The starting design is a 68-residue minibinder that lays two helices against a DUF4345 domain-containing protein from Myxococcota.

Target sequence: MKPPHIAPLSQGLFYVATGLWPIIHLRSFEKVTGPKVDKWLVRTFGGLVAAVGATLIVGSLDKRPSRALRVLGIGSALALGAADLIYSLRGRISKAYLGDAAAEGAIAAAWALTRN

Starting design: QLSPEVRRVVTGVADFMRSPVRGFFAANAPGGGEAAEKSAADEAEVLEPLDEIEEILFELMEEVERAA

The two are predicted to dock like this:
């Protein structure tokens, strides 16, 4: 079997994991990322992130990542990373999200280095 | 059943998520007594769901590879 593409696989697994985390055990998620006001929204966003992650995982098995998959991977990494930076630095969300910003930056860089 | 490469990526993602948790509790570790017991319990409360998530990721990838 041909090995999967590492950038979308890694990103996809990370998104499934972080998306499911608040759904499975919100309390521990809050211990790391700070208390959440709209818990239904946190769980809903987690489900969406997990769906994006599942798509990235499946696409990582293709012979070549599609153009659409690349847009999804880079786009979601930049969107999450930008939100992490903006709202962390404004004091609106926990500084723990700076860790995610670094991860999203690394993900975007990995896509840039993995040309088709 | 999983290829070694996929297994490494699953483990790597899970360990990446654990690393800042362990670092935080190590940096704030109390010297002992009741505070140390509570800190260890708090750390376990965060790490246990991450272990469960890692198992879910392994099961997911086994299913994905079986279906491929």
């Amino acid at each position: 079997m041909k090995p999967p593409h590492i950038a979308p696989l890694s990103q996809g697994l990370f998104y499934v994991a972080t998306g499911l985390w608040p759904i499975i055990h919100l309390r521990s998620f809050e211990k790391v990322t700070g208390p959440k006001v709209d818990k239904w929204l946190v769980r809903t966003f987690g489900g969406l992130v997990a769906a994006v992650g599942a798509t990235l995982i499946v696409g990582s098995l293709d012979k070549r990542p599609s153009r659409a998959l690349r847009v999804l991977g880079i786009g979601s990494a930049l969107a999450l990373g930008a939100a992490d930076l903006i709202y962390s630095l404004r004091g609106r969300i926990s500084k723990a999200y700076l860790g995610d910003a670094a991860a999203e930056g690394a993900i975007a860089a990995a896509w840039a280095l993995t040309r088709n | 059943q999983l290829s070694p490469e996929v297994r490494r990526v699953v483990t790597g993602v899970a360990d990446f998520m654990r690393s800042p948790v362990r670092g935080f509790f190590a940096a704030n570790a109390p010297g002992g007594g009741e505070a140390a017991e509570k800190s260890a319990a708090d750390e376990a409360e965060v790490l246990e769901p991450l272990d469960e998530i890692e198992e879910i990721l392994f099961e997911l990838m086994e299913e994905v590879e079986r279906a491929a």

Both helices cover a largely hydrophobic target surface that includes Leu9, Leu13, Phe14, Ala17 and Trp21. On helix 2, the binder's Asp42 and Glu45 also form salt bridges with target Lys31. All structures and binding effects described here are computed, not measured in a laboratory. Each round edits the baseline, the best design so far.

## Round 1: position 6

Val6→Thr replaces a helix 1 residue that packs against target Pro4. The edit is predicted to spare affinity. Threonine only grazes Pro4, suggesting that this peripheral contact matters little.

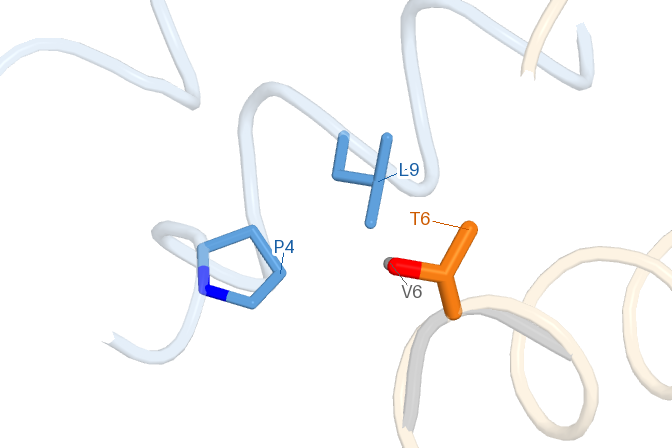
Val6→Thr near target Pro4 and Leu9, with the old side chain gray, the new one orange and target residues blue. These views use one predicted model apiece and draw its polar contacts as dashes; the discussion ignores those that don't recur across predictions.

## Round 2: position 57

Leu57→Phe alters a helix 2 residue seated on target Leu13, Val16 and Ala17. In the model, it appears to impair binding severely. No reliable pose emerges, perhaps because the rigid ring cannot fit where leucine does.

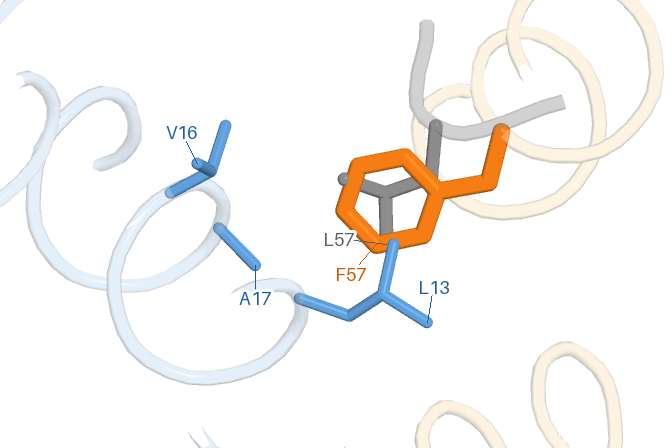
Leu57→Phe with target Leu13, Val16 and Ala17.

## Round 3: positions 13 and 52

Val13→Arg is paired with Glu52→His. The valine rests on target Leu13 and Phe14, while the glutamate just brushes target Ile24. Together they sharply reduce predicted binding, and the pose becomes uncertain. A long, charged side chain on a hydrophobic patch is a plausible cause, but neither edit is isolated.

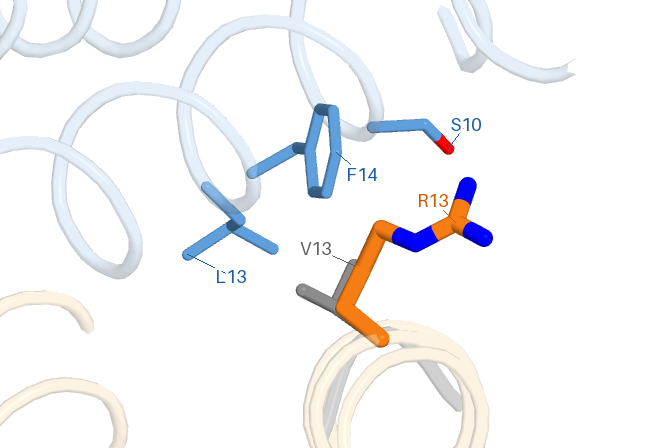
Val13→Arg with target Ser10, Leu13 and Phe14.

## Round 4: position 46

Val46→Tyr enlarges a residue lying against target Ser28 and Lys31. Computed binding strength seems lower than for the baseline. Tyrosine keeps those neighbours and hydrogen-bonds to target Arg27, but both salt bridges to Lys31 disappear, as does the contact between binder Met17 and target Phe14. The larger residue probably shifts the interface, costing more than its new contacts return.

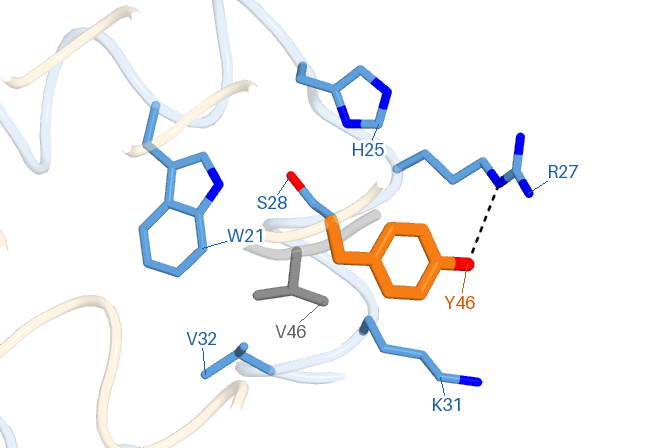
Val46→Tyr with target Arg27, Ser28 and Lys31.

## Round 5: position 57

Leu57→Lys puts a charge on the residue covering target Leu13, Val16 and Ala17. This variant is predicted to be a far weaker binder than the baseline. It has no dependable pose, consistent with the cost of burying an amine among nonpolar groups.

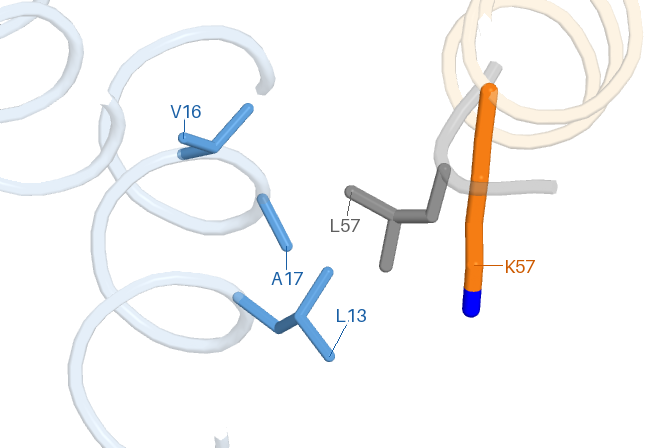
Leu57→Lys, laid onto the earlier design's pose, with target Leu13, Val16 and Ala17.

## Round 6: position 46

Val46→Lys changes the valine that meets target Ser28 and Lys31. Modelled binding worsens. The lysine leaves Ser28 and lies against target Lys31 and Val32. Like charges may contribute, although the tyrosine result suggests that the site also prefers a compact residue.

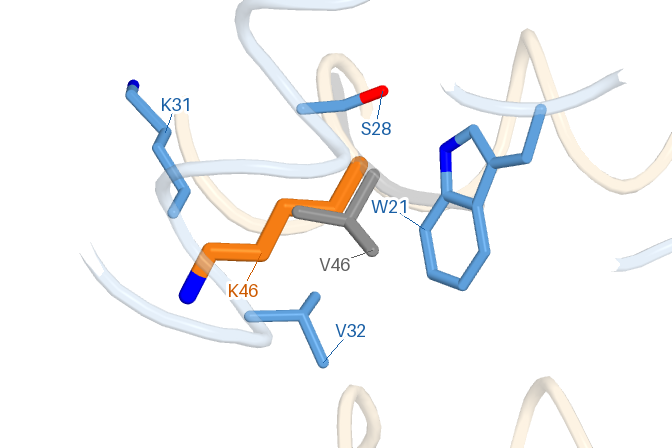
Val46→Lys with target Ser28, Lys31 and Val32.

## Round 7: position 17

Met17→Thr shortens a helix 1 side chain spanning target Phe14, Ala17, Thr18 and Trp21. The edit compromises predicted affinity. Only the Trp21 contact survives, so methionine's flexible, nonpolar reach is probably needed to fill this space.

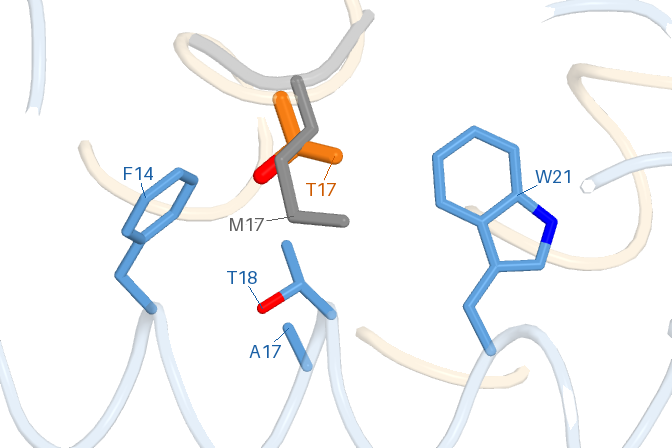
Met17→Thr with target Phe14, Ala17, Thr18 and Trp21.

## Round 8: positions 50 and 52

Leu50→Gly removes a side chain that leans on target Trp21, and Glu52→Asp shortens one that skims target Ile24. The pair appears to impair modelled binding severely, leaving no trustworthy pose. Glycine is the likelier cause, since it gives up packing and destabilizes helices, but this round cannot separate the edits.

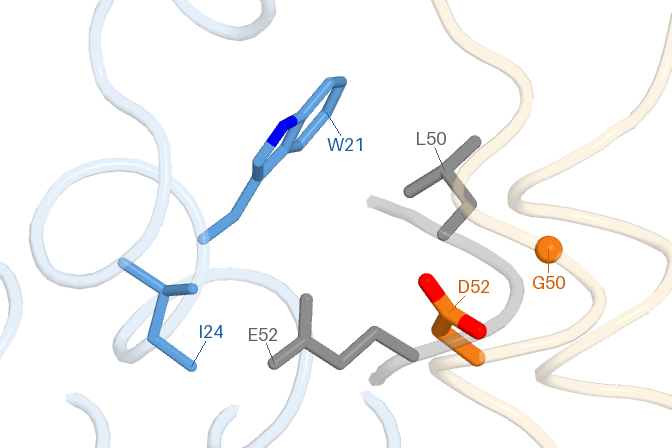
Leu50→Gly and Glu52→Asp with target Trp21 and Ile24.

## Round 9: position 21

Val21→Tyr enlarges a helix 1 residue that makes only slight contact with target Val32. Its predicted effect is to reduce binding. Tyrosine packs more fully against Val32, so the contacts do not explain the loss.

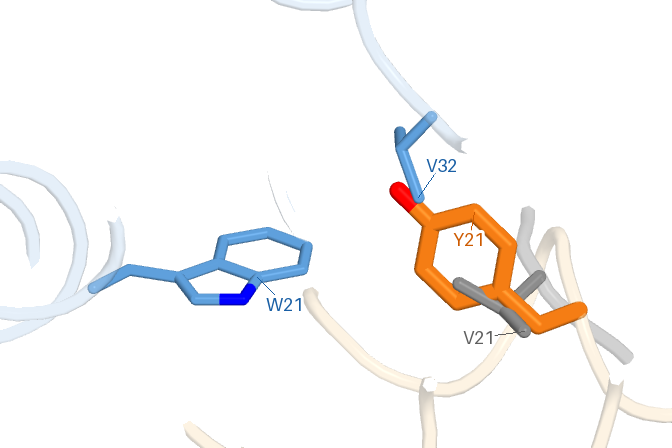
Val21→Tyr with target Trp21 and Val32.

## Round 10: position 65

Glu65→Gln neutralizes a residue near the end of helix 2 that touches target Met1. Computed binding strength seems level with the baseline. Glutamine keeps that contact, suggesting that the charge is dispensable.

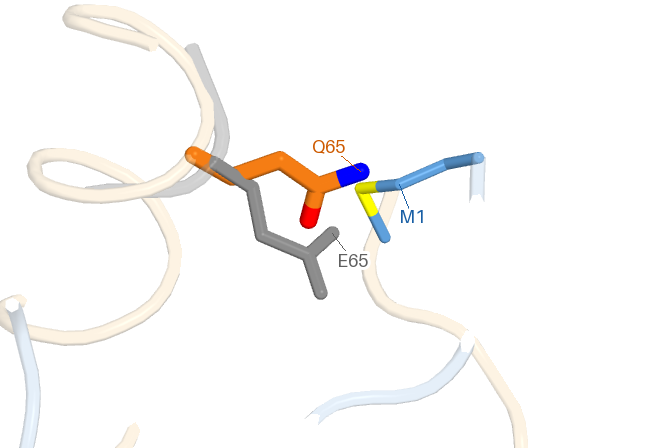
Glu65→Gln with target Met1.

## Round 11: positions 49 and 50

Pro49→Leu and Leu50→Phe alter neighbours that contact target His25 and Trp21, respectively. The variant is predicted to bind about as well as the baseline. Leu49 adds target Trp21 and Ile24, and Phe50 stays on Trp21. However, binder Met17 loses Trp21, binder Val46 loses target Lys31, and binder Lys38 comes close to that like charge. Gains and losses may cancel.

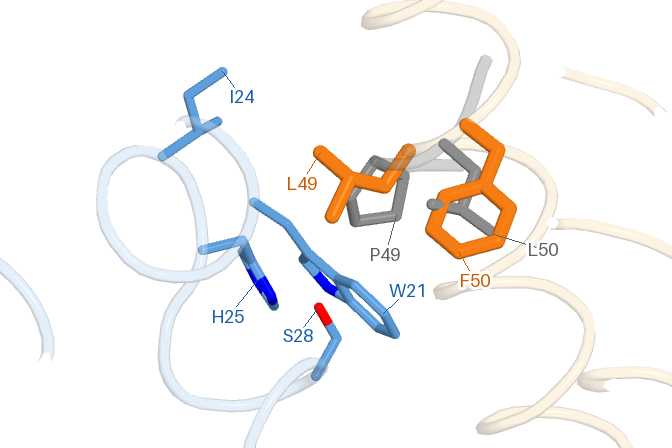
Pro49→Leu and Leu50→Phe with target Trp21, Ile24 and His25.

## Round 12: position 16

Phe16→Pro replaces a helix 1 ring that packs against target Phe14 and Ala103. Predicted binding worsens. Proline makes no lasting target contact, and binder Met17 loses target Thr18. Both the missing ring and proline's disruption of the helix could contribute.

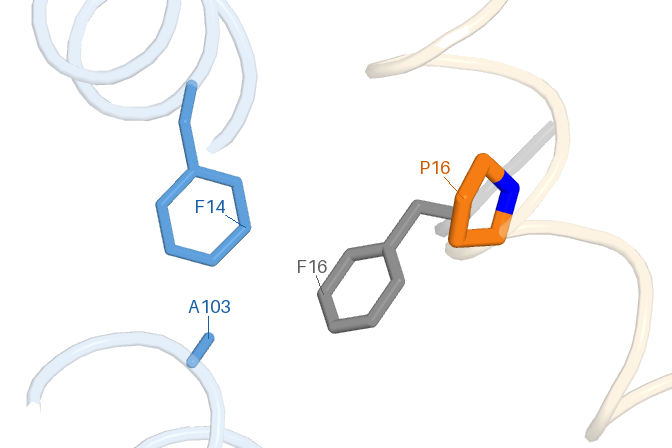
Phe16→Pro with target Phe14 and Ala103.

## Round 13: positions 49 and 65

Pro49→Ala and Glu65→Met change the residues touching target His25 and Met1, respectively. The pair boosts predicted affinity and becomes the baseline.

Ala49 keeps His25, while Met65 moves onto target Leu61, which binder Val64 releases. Binder Val46 also trades target Lys31 for Trp21. Alanine may steady helix 2, and methionine offers Leu61 a nonpolar partner, but neither edit can be credited alone.

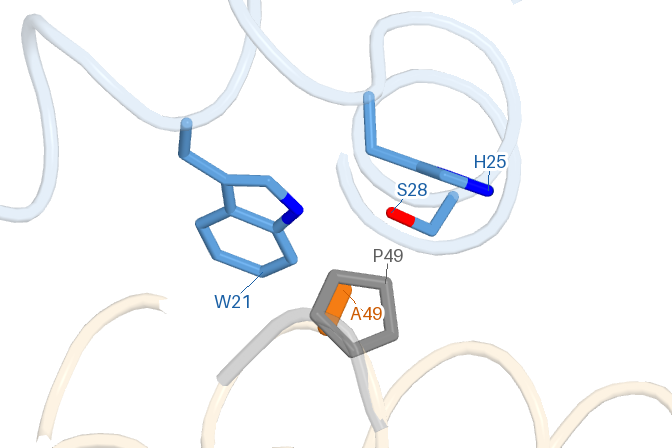
Pro49→Ala with target Trp21, His25 and Ser28.

## Round 14: position 20

Pro20→Met replaces a helix 1 residue with no persistent target contact. It appears to improve modelled binding and is carried forward. Methionine reaches target Gly99, binder Phe24 gains target Ala96, and binder Glu45 packs against target Lys31. Glycine's lack of a side chain probably leaves room for methionine, and removing proline may also help the helix.

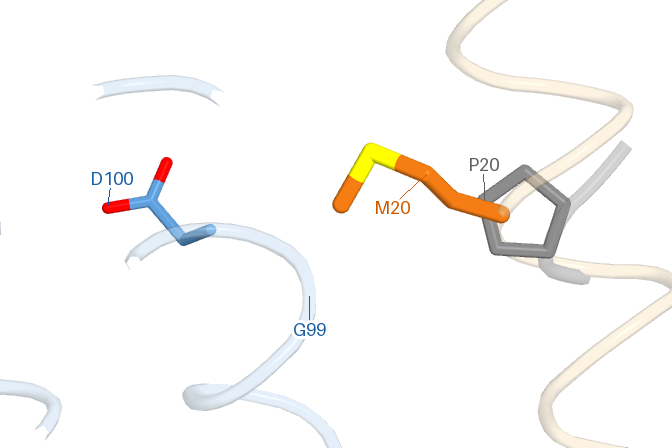
Pro20→Met with target Gly99 and Asp100.

## Round 15: position 52

Glu52→Asp shortens a residue that, in the current baseline, hydrogen-bonds to target His25. The edit leaves predicted binding much as it was and is not retained. Aspartate keeps the hydrogen bond. This tolerance, though seen in a later design, points further toward Gly50 as the problem in round 8.

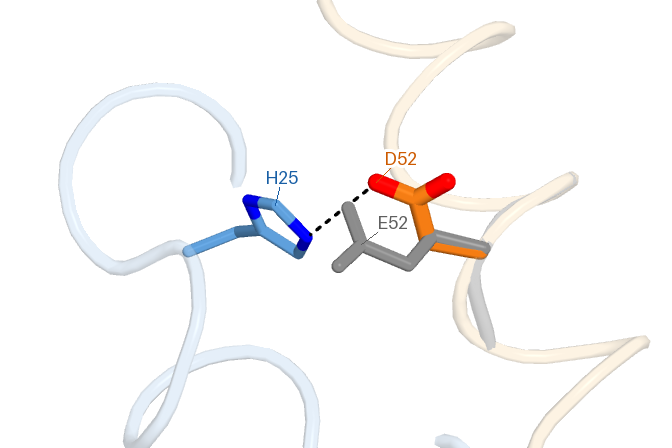
Glu52→Asp with target His25.

## Round 16: position 53

Ile53→Leu reshapes a helix 2 residue resting on target Ala17 and Trp21. Computed binding strength seems level with the baseline, which stays in place. Leucine additionally reaches target Leu20 and Ile24, so wider contact does not necessarily bring a predicted gain.

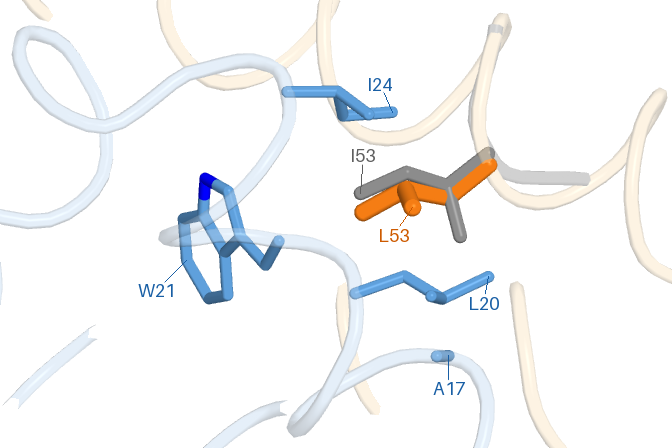
Ile53→Leu with target Ala17, Leu20, Trp21 and Ile24.

## Round 17: positions 13 and 57

Val13→Asp is combined with Leu57→Val. Binder Val13 now contacts target Ser10, Leu13 and Phe14, while Leu57 covers target Leu13, Val16 and Ala17. The variant is predicted to be a weaker binder than the baseline.

Asp13 hydrogen-bonds to Ser10 and the Phe14 backbone, but Val57 retains only Ala17, and neither packs on Leu13. Binder Leu60 and Val64 also lose target Val16 and Ile57, respectively. The polar contacts apparently cannot replace the hydrophobic packing, though each edit's share is unknown.

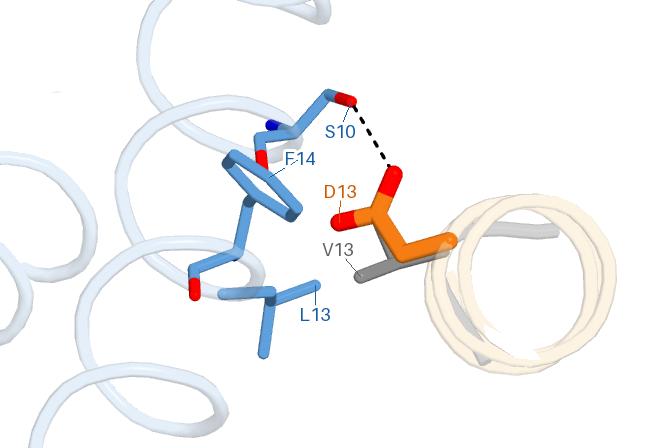
Val13→Asp with target Ser10, Leu13 and Phe14.

## Round 18: positions 13 and 57

Val13→Tyr and Leu57→Tyr put aromatic rings at the same two positions, both of which pack on target Leu13. Modelled binding worsens greatly. No credible pose is found, and crowding is a likely reason, as with phenylalanine at position 57.

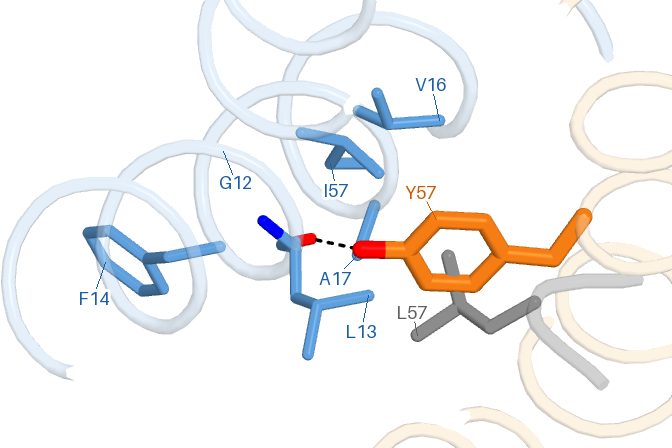
Leu57→Tyr with target Leu13, Val16 and Ala17.

## The final design

The best design is the one from round 14, carrying Pro20→Met, Pro49→Ala and Glu65→Met. It is predicted to bind far better than the starting design, and its interface is modelled with confidence.

Final sequence: QLSPEVRRVVTGVADFMRSMVRGFFAANAPGGGEAAEKSAADEAEVLEALDEIEEILFELMEEVMRAA

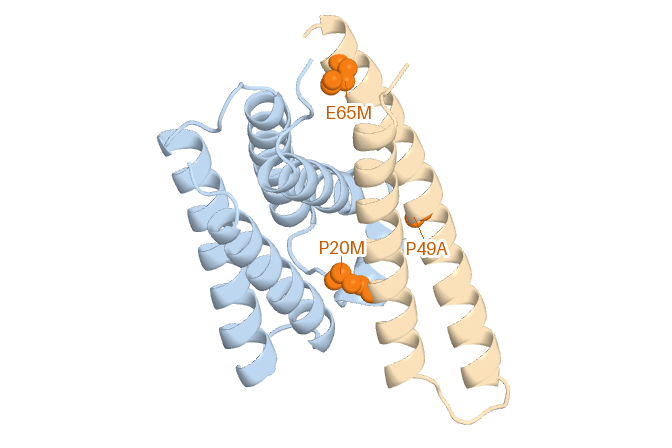
The final complex, with the target pale blue, the binder pale orange and side chains that differ from the start as orange spheres.

## What the target favors

The predictions favor closely fitted hydrophobic side chains over target Leu13, Phe14, Val16, Ala17 and Trp21. On the binder, this means leucine at 57, methionine's reach at 17 and phenylalanine at 16. Valine is favored at 13, although it was only changed alongside other edits. Position 53 accepts isoleucine or leucine, and position 50 accepts leucine or, alongside Leu49, phenylalanine.

Near target Lys31, the predictions favor compact valine at binder position 46, with Asp42 and Glu45 keeping their salt bridges. Either acidic residue at 52 can pair with target His25. The predicted gains come from methionine at 20, facing target Gly99, and from alanine at 49 together with methionine at 65.

The changes to avoid, by these predictions, are rings or charges at binder position 57 and probably 13, long or bulky residues at 46, tyrosine at 21, threonine at 17, proline at 16 and probably glycine at 50. New hydrogen bonds do not appear to compensate when existing packing or salt bridges are lost.